User: The target is a hemerythrin-like domain-containing protein from Cyanobacteriota. Where does this 88-residue minibinder sit on it?

Target sequence: MNNAAQEERTKFMADLEGITKIVQTIAQQKQGQSLELLAILRLLERLHQEIRDNFFQEALPDNRQALYALLRDIEMSGGWPYIHRMKLQALLSNFLPEPEESSTQE

Starting binder: MSERERVLESFKTLIYIQVGAIFRRLAKGGNSAEEAARFRRYAERLLRYLDWLEDEGTPVDDPGNNYESYRNALREVIRAYEEMERAN

A model of the two together, with the target as the first chain:
């Protein structure tokens, strides 16, 4: 029971890492090519919207206690993937990454 | 920040993102009657979420807005999807 759940979790995380590596590899191959990099950004935005609208929304609980439990789990695992740009940028001012595009997640 | 405060900030994040997302989905158009029914039910769920968040006593952290302005926005979404459902 616990071993089966852990194996499923491990495979899931490996699948996510595989997606990450493929996207990074393609982006690196297109370095300096703005329109092709934009096509990658458009694909990622479309996939994000599809997952949010067709899967994540349906998975949200109708029960208040279940929602609060989910929110606790999200916070324990690093918070939402949607970062308020200004607040995060202020915290990271010493590392000043390239500014995030304002259109990415909200 | 306490755990409660973090959870409530997370709840506000959910509301801000999902209300924005459902408005963008409505503006995009092209919804079948079945899709309209699904998005209407989700907007109704978001109204319940707003009631729960308001019960916690947390102010809306979105300048120029309050709980009623978010409710009014969601009611407009619901009305629009109800029209799509009836139009078949």
């Amino acid at each position: 029971m616990n071993n089966a759940a852990q194996e499923e979790r491990t495979k899931f995380m490996a699948d996510l890492e595989g997606i990450t590596k493929i996207v990074q590899t393609i982006a690196q191959q297109k370095q300096g090519q703005s329109l092709e990099l934009l096509a990658i950004l458009r694909l990622l935005e479309r996939l994000h919207q599809e997952i949010r609208d067709n899967f994540f929304q349906e998975a949200l609980p109708d029960n208040r206690q279940a929602l609060y439990a989910l929110l606790r789990d999200i916070e324990m695992s690093g918070g939402w993937p949607y970062i308020h740009r200004m607040k995060l940028q202020a915290l990271l001012s010493n590392f000043l990454p390239e500014p995030e595009e304002s259109s990415t997640q909200e | 920040m306490s755990e409660r405060e973090r959870v409530l900030e997370s709840f506000k994040t959910l509301i801000y993102i999902q209300v924005g997302a459902i408005f963008r989905r409505l503006a995009k158009g092209g919804n079948s009657a079945e899709e309209a029914a699904r998005f209407r039910r989700y907007a109704e769920r978001l109204l319940r979420y707003l009631d729960w968040l308001e019960d916690e006593g947390t102010p809306v952290d979105d300048p120029g807005n309050n709980y009623e302005s978010y409710r009014n926005a969601l009611r407009e979404v619901i009305r629009a999807y109800e029209e799509m459902e009836r139009a078949n």

Reply: Binder helices 1 and 2 cover a largely helical site, where the target's L67, Y68, L71 and W80 lie among charged residues. The structures and binding effects described here, however plausible, are computed rather than measured. Each round is compared with the baseline, the best design so far.

User: In what direction, if any, would R45T with E56Y move binding?

Reply: Downward, by prediction. On helix 2, R45 hydrogen-bonds to the target backbone at Q57 and L60 and pairs with target D62, while E56 engages target R64 and Y68. Removing those charges may explain the loss, but the variant cannot be placed reliably.

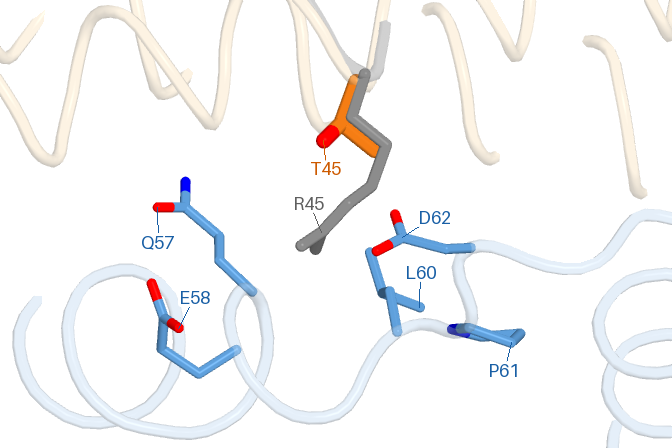
R45T overlaid on the earlier pose near target Q57, L60 and D62, with the old side chain gray, the new one orange and target residues blue. Dashes in these pictures mark polar contacts in a single prediction; the text counts only contacts that most of the models share.

User: If L14N and Q18R were made, would binding suffer?

Reply: Yes, predicted binding suffers. On helix 1, L14 rests against target W80, and Q18 hydrogen-bonds to target Q57 while touching R52. The new pose is uncertain, but asparagine may suit the aromatic ring poorly, and arginine may repel target R52.

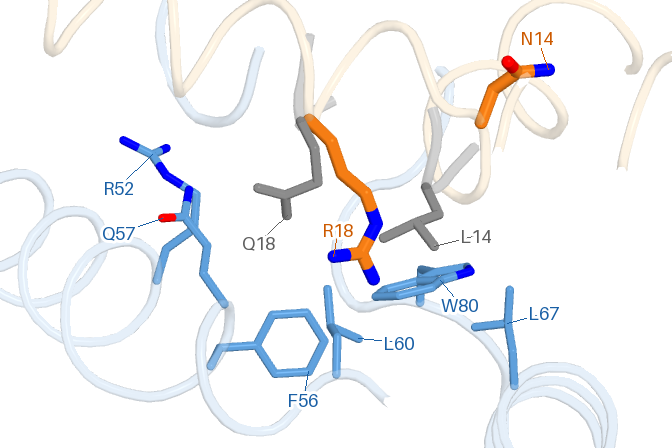
L14N and Q18R on the earlier pose, with target R52, Q57 and W80.

User: What would you expect from R38G with E56R?

Reply: Expect weaker binding, likely. Glycine removes the helix 2 side chain that hydrogen-bonds to target N54 and the D53 backbone. E56R puts a positive charge where glutamate pairs with target R64. Repulsion is plausible, though no dependable pose shows it.

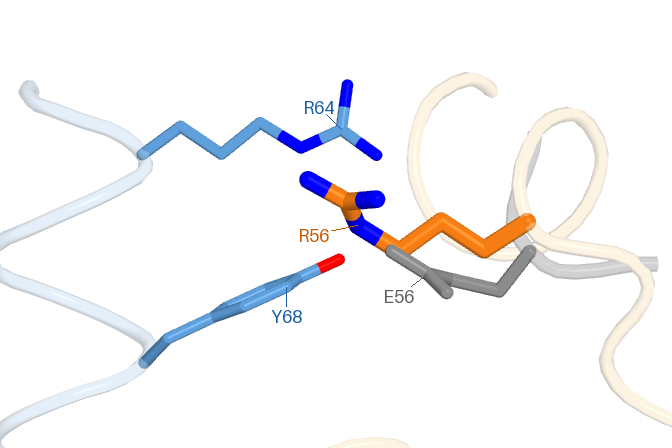
E56R on the earlier pose, beside target R64 and Y68.

User: Should S10K with Y42M be considered a gain-of-binding variant?

Reply: No, it is predicted to be neutral, so the baseline stays. On helix 1, K10 trades serine's hydrogen bonds to target E75 and W80 for a salt bridge with E75. On helix 2, M42 keeps target Q57 and exchanges L60 for E58. These trades may cancel out.

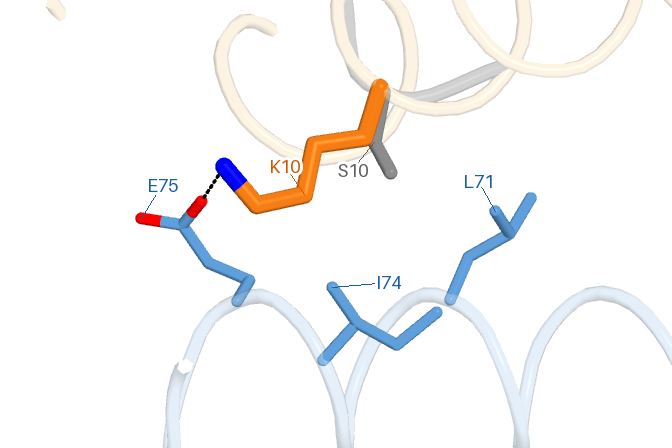
S10K near target I74 and E75, with the old binder overlaid on the new pose.

User: Claim: F11L with D55H binds about as well as the baseline. True or false?

Reply: False; it is predicted to bind worse. F11 on helix 1 nestles against target L67, Y68 and L71, and D55 on helix 2 pairs with target R64. Leucine is smaller and histidine lacks the negative charge, so either could matter; the new contacts are unresolved.

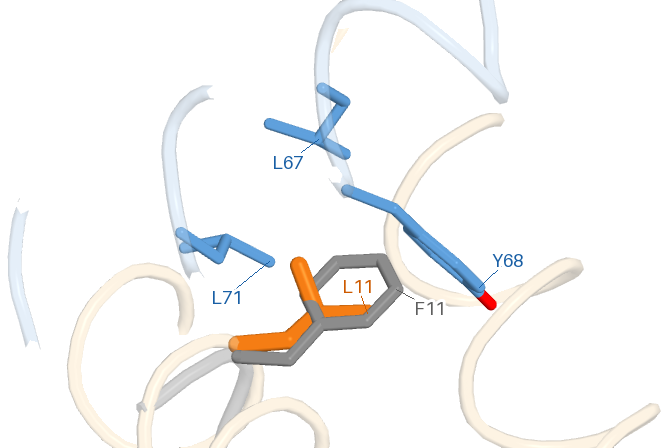
F11L on the earlier pose, with target L67, Y68 and L71.

User: Which way, if any, would E3I with P63E move binding?

Reply: Sharply upward, by prediction, making this the baseline. Position 3 on helix 1 gives up a salt bridge with target R72 and just grazes M76. Loop position 63, previously without a steady partner, brushes target Q89. Such light contacts hardly explain the gain. It may come from a shift in pose, which brings binder L14, Y16 and I17 against target L71, L88 and R52, respectively.

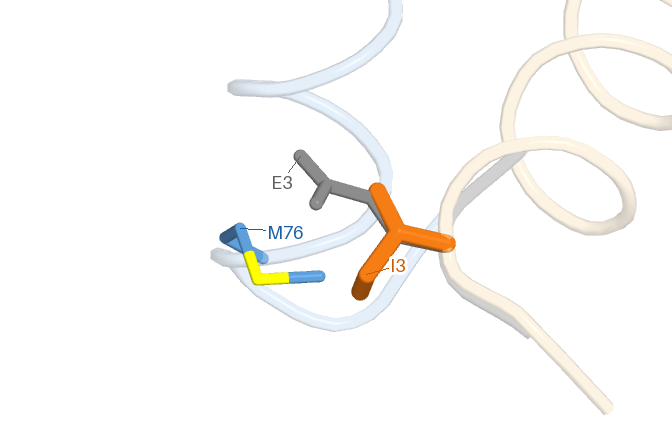
E3I near target M76, with the old binder overlaid on the new pose.

User: Would binding suffer with A21Y and E76M?

Reply: Yes, modelled binding suffers. A21 on helix 1 touches target D53, whereas tyrosine reaches R52 and I83. Position 76 on helix 3 meets target F95 either way. Binder Y16, I17 and Q18 each lose a partner, suggesting that the bulky ring disturbs its neighbours, though the mutations are not separated.

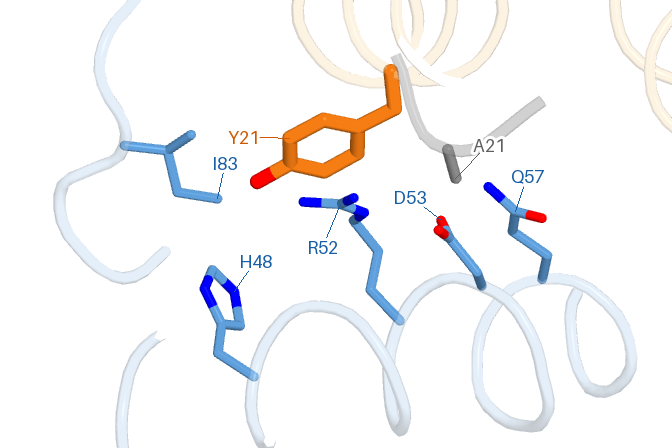
A21Y among target R52, D53 and I83.

User: What would you expect from F23M with S69D?

Reply: Expect weaker binding, probably. Position 23 on helix 1 extends its reach from target L91 to L92 and F95. On helix 3, D69 loses serine's hydrogen bond to the target F95 backbone and only skims L92 and L96. Binder L14 also leaves target L60 and L71, which may outweigh the added packing.

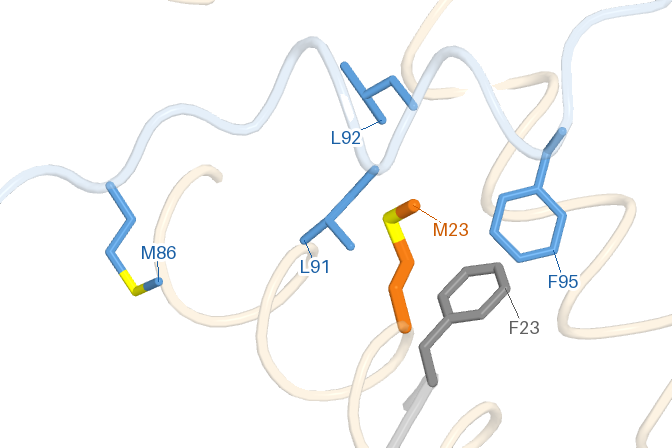
F23M beside target L91, L92 and F95.

User: Does Y16K with D55E count as a gain-of-binding variant?

Reply: No, it loses heavily in predicted binding. On helix 1, K16 keeps tyrosine's contacts with target L88 and the M86 backbone but loses R85. Binder E55 still pairs with target R64. Other helix 1 contacts rearrange, yet these changes do not readily explain so large a drop.

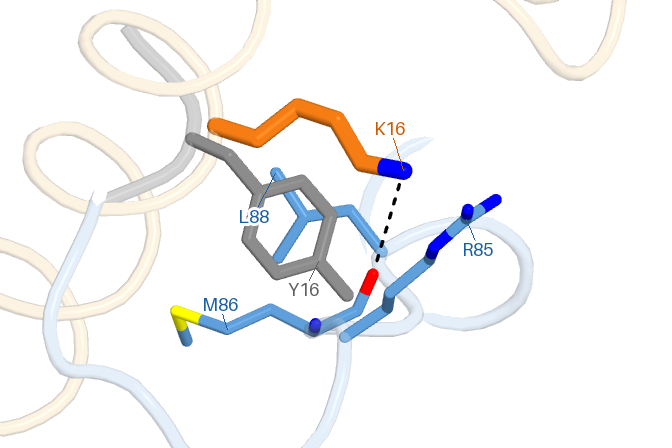
Y16K with target R85, M86 and L88.

User: Claim: L46A with S69D binds about as well as the baseline. True or false?

Reply: False; it is predicted to bind better and becomes the baseline. Position 46 on helix 2 has no lasting target contact before or after, and D69 gives up serine's bond to the target F95 backbone. The benefit may be indirect, as binder F23 gains target L92 and binder R38 bonds to target N54. S69D now appears in both a loss and a gain, so its own effect is unclear.

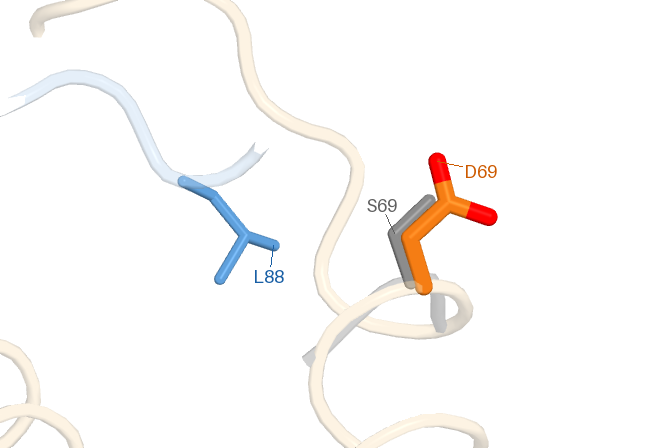
S69D and target L88, with the old binder overlaid on the new pose.

User: In what direction, if any, would L14Y with Y42I move binding?

Reply: Steeply downward, by prediction. Binder L14 fits among target L60, L71 and W80, where tyrosine may be too large. Isoleucine also cannot make binder Y42's side-chain hydrogen bond to target E58. Without a trustworthy pose, both reasons remain inferences.

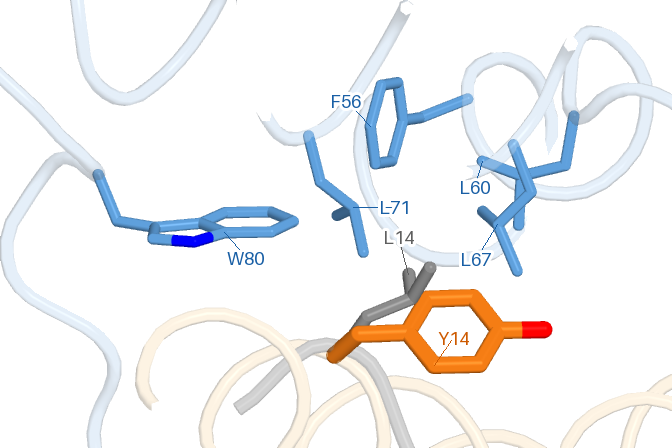
L14Y among target L60, L71 and W80.

User: If V7E and V19I were made, would binding suffer?

Reply: No, it is expected to hold steady, and the baseline stays. On helix 1, E7 loses valine's contact with target L71 but adds a salt bridge with R72, perhaps an even exchange. Binder position 19 merely grazes the target, at L88 before and L91 after.

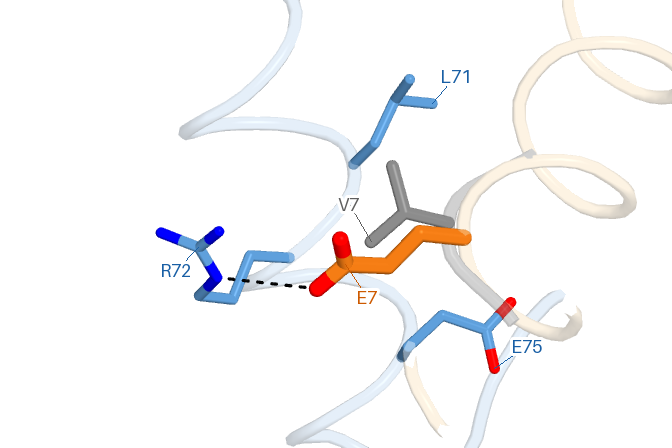
V7E near target L71 and R72.

User: What would you expect from S10Y with W52D?

Reply: Expect weaker binding, likely. Binder Y10 spreads over target I74, E75, G79 and W80, though without serine's hydrogen bond to W80. On helix 2, W52 lies across target N63, R64 and L67, while aspartate retains only R64. Losing that broad ring may cost more than tyrosine adds.

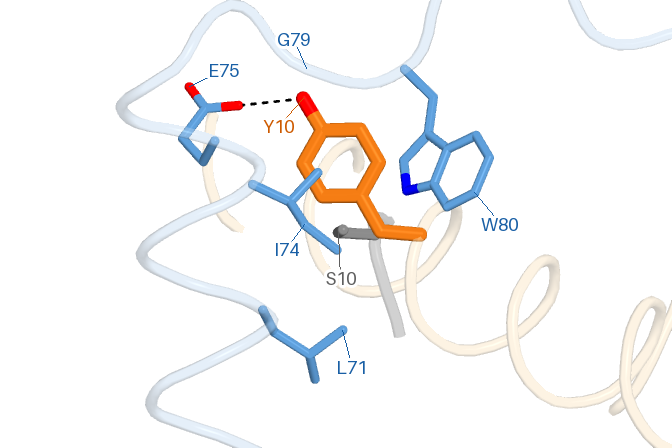
S10Y with target I74, E75, G79 and W80.

User: Should T13D with R24I be considered a gain-of-binding variant?

Reply: No, computed binding falls. On helix 1, D13 turns a hydrogen bond with target R85 into a salt bridge. I24 removes a positive charge near target R52, but also the salt bridge with D53. That loss, or placing an acid against target W80 and I83, may be responsible.

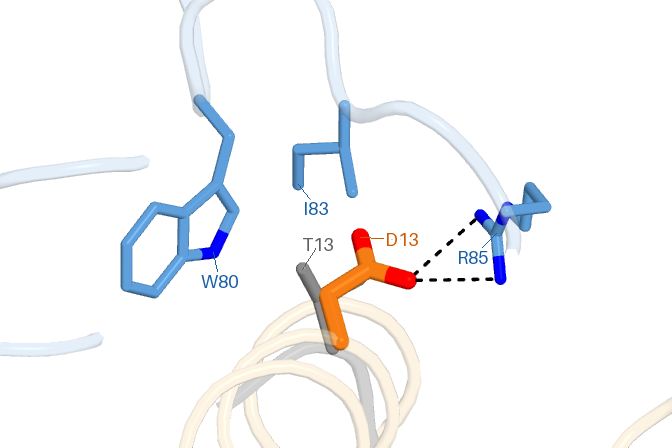
T13D beside target W80, I83 and R85.

User: Claim: Y16K with N66T binds about as well as the baseline. True or false?

Reply: False; predicted binding improves, and both mutations are kept. Binder position 16 leans on target R85 before and after, and loop position 66 has no steady partner either way. Binder T13 and E63 gain packing with target R85 and K87, respectively, which may help. The earlier Y16K loss involves a different companion mutation and baseline, so lysine alone explains neither result.

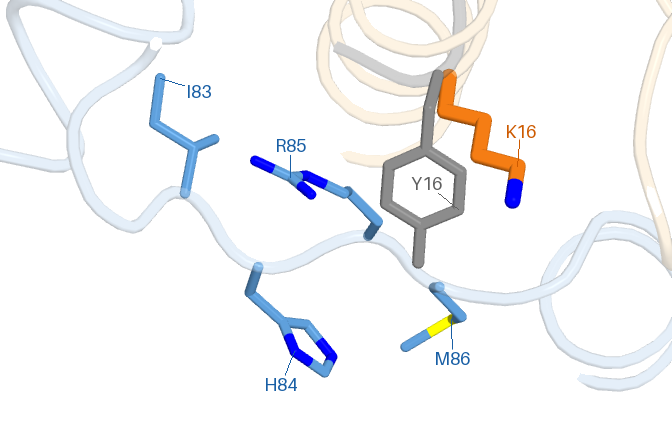
Y16K near target I83, H84, R85 and M86.

User: Which way, if any, would R45W with N65M move binding?

Reply: Downward, by prediction. Binder W45 rests on target D62 without arginine's hydrogen bonds to the Q57 and L60 backbone, and binder R48 loses its salt bridge with D62. Loop position 65 moves from target L88 to Q89 and L92. The new packing may not repay the lost polar contacts.

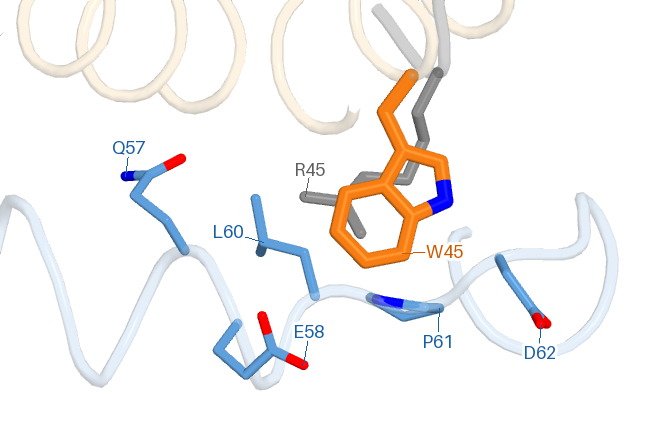
R45W with target Q57, L60 and D62.

User: Which design is best overall?

Reply: The one carrying E3I, Y16K, L46A, P63E, N66T and S69D, which has a confidently modelled interface and is predicted to bind far better than the start.

Its sequence: MSIRERVLESFKTLIKIQVGAIFRRLAKGGNSAEEAARFRRYAERALRYLDWLEDEGTPVDDEGNTYEDYRNALREVIRAYEEMERAN

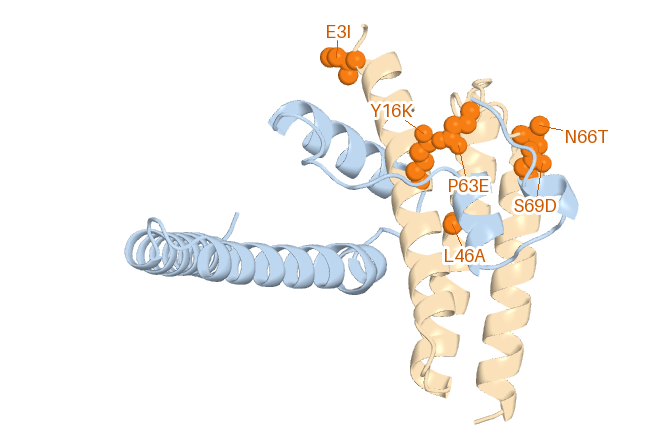
The whole final complex, with the target pale blue, the binder pale orange and side chains that differ from the start as orange spheres.

User: What does this target want from a binder?

Reply: The predictions favor a hydrophobic centre: an aromatic F11 against target L67, Y68 and L71, a medium-sized L14 among target L60, L71 and W80, and a broad W52 over target N63, R64 and L67. Binder F23 covers another oily patch around target L91 and F95.

Around these, they favor complementary polar groups: arginines at binder 24, 38, 45 and 48 along the target stretch from D53 to D62, and acids at binder 55 and 56 facing target R64. Binder positions 7 and 10 appear to tolerate charges that pair with target R72 and E75.

Because the mutations come in pairs, single-position lessons are tentative. Predicted gains come from changes at or beyond the interface's edge. The changes to avoid appear to be shrinking binder F11 or W52, making L14 polar or bulky, enlarging A21, and removing or reversing the charges around the hydrophobic centre.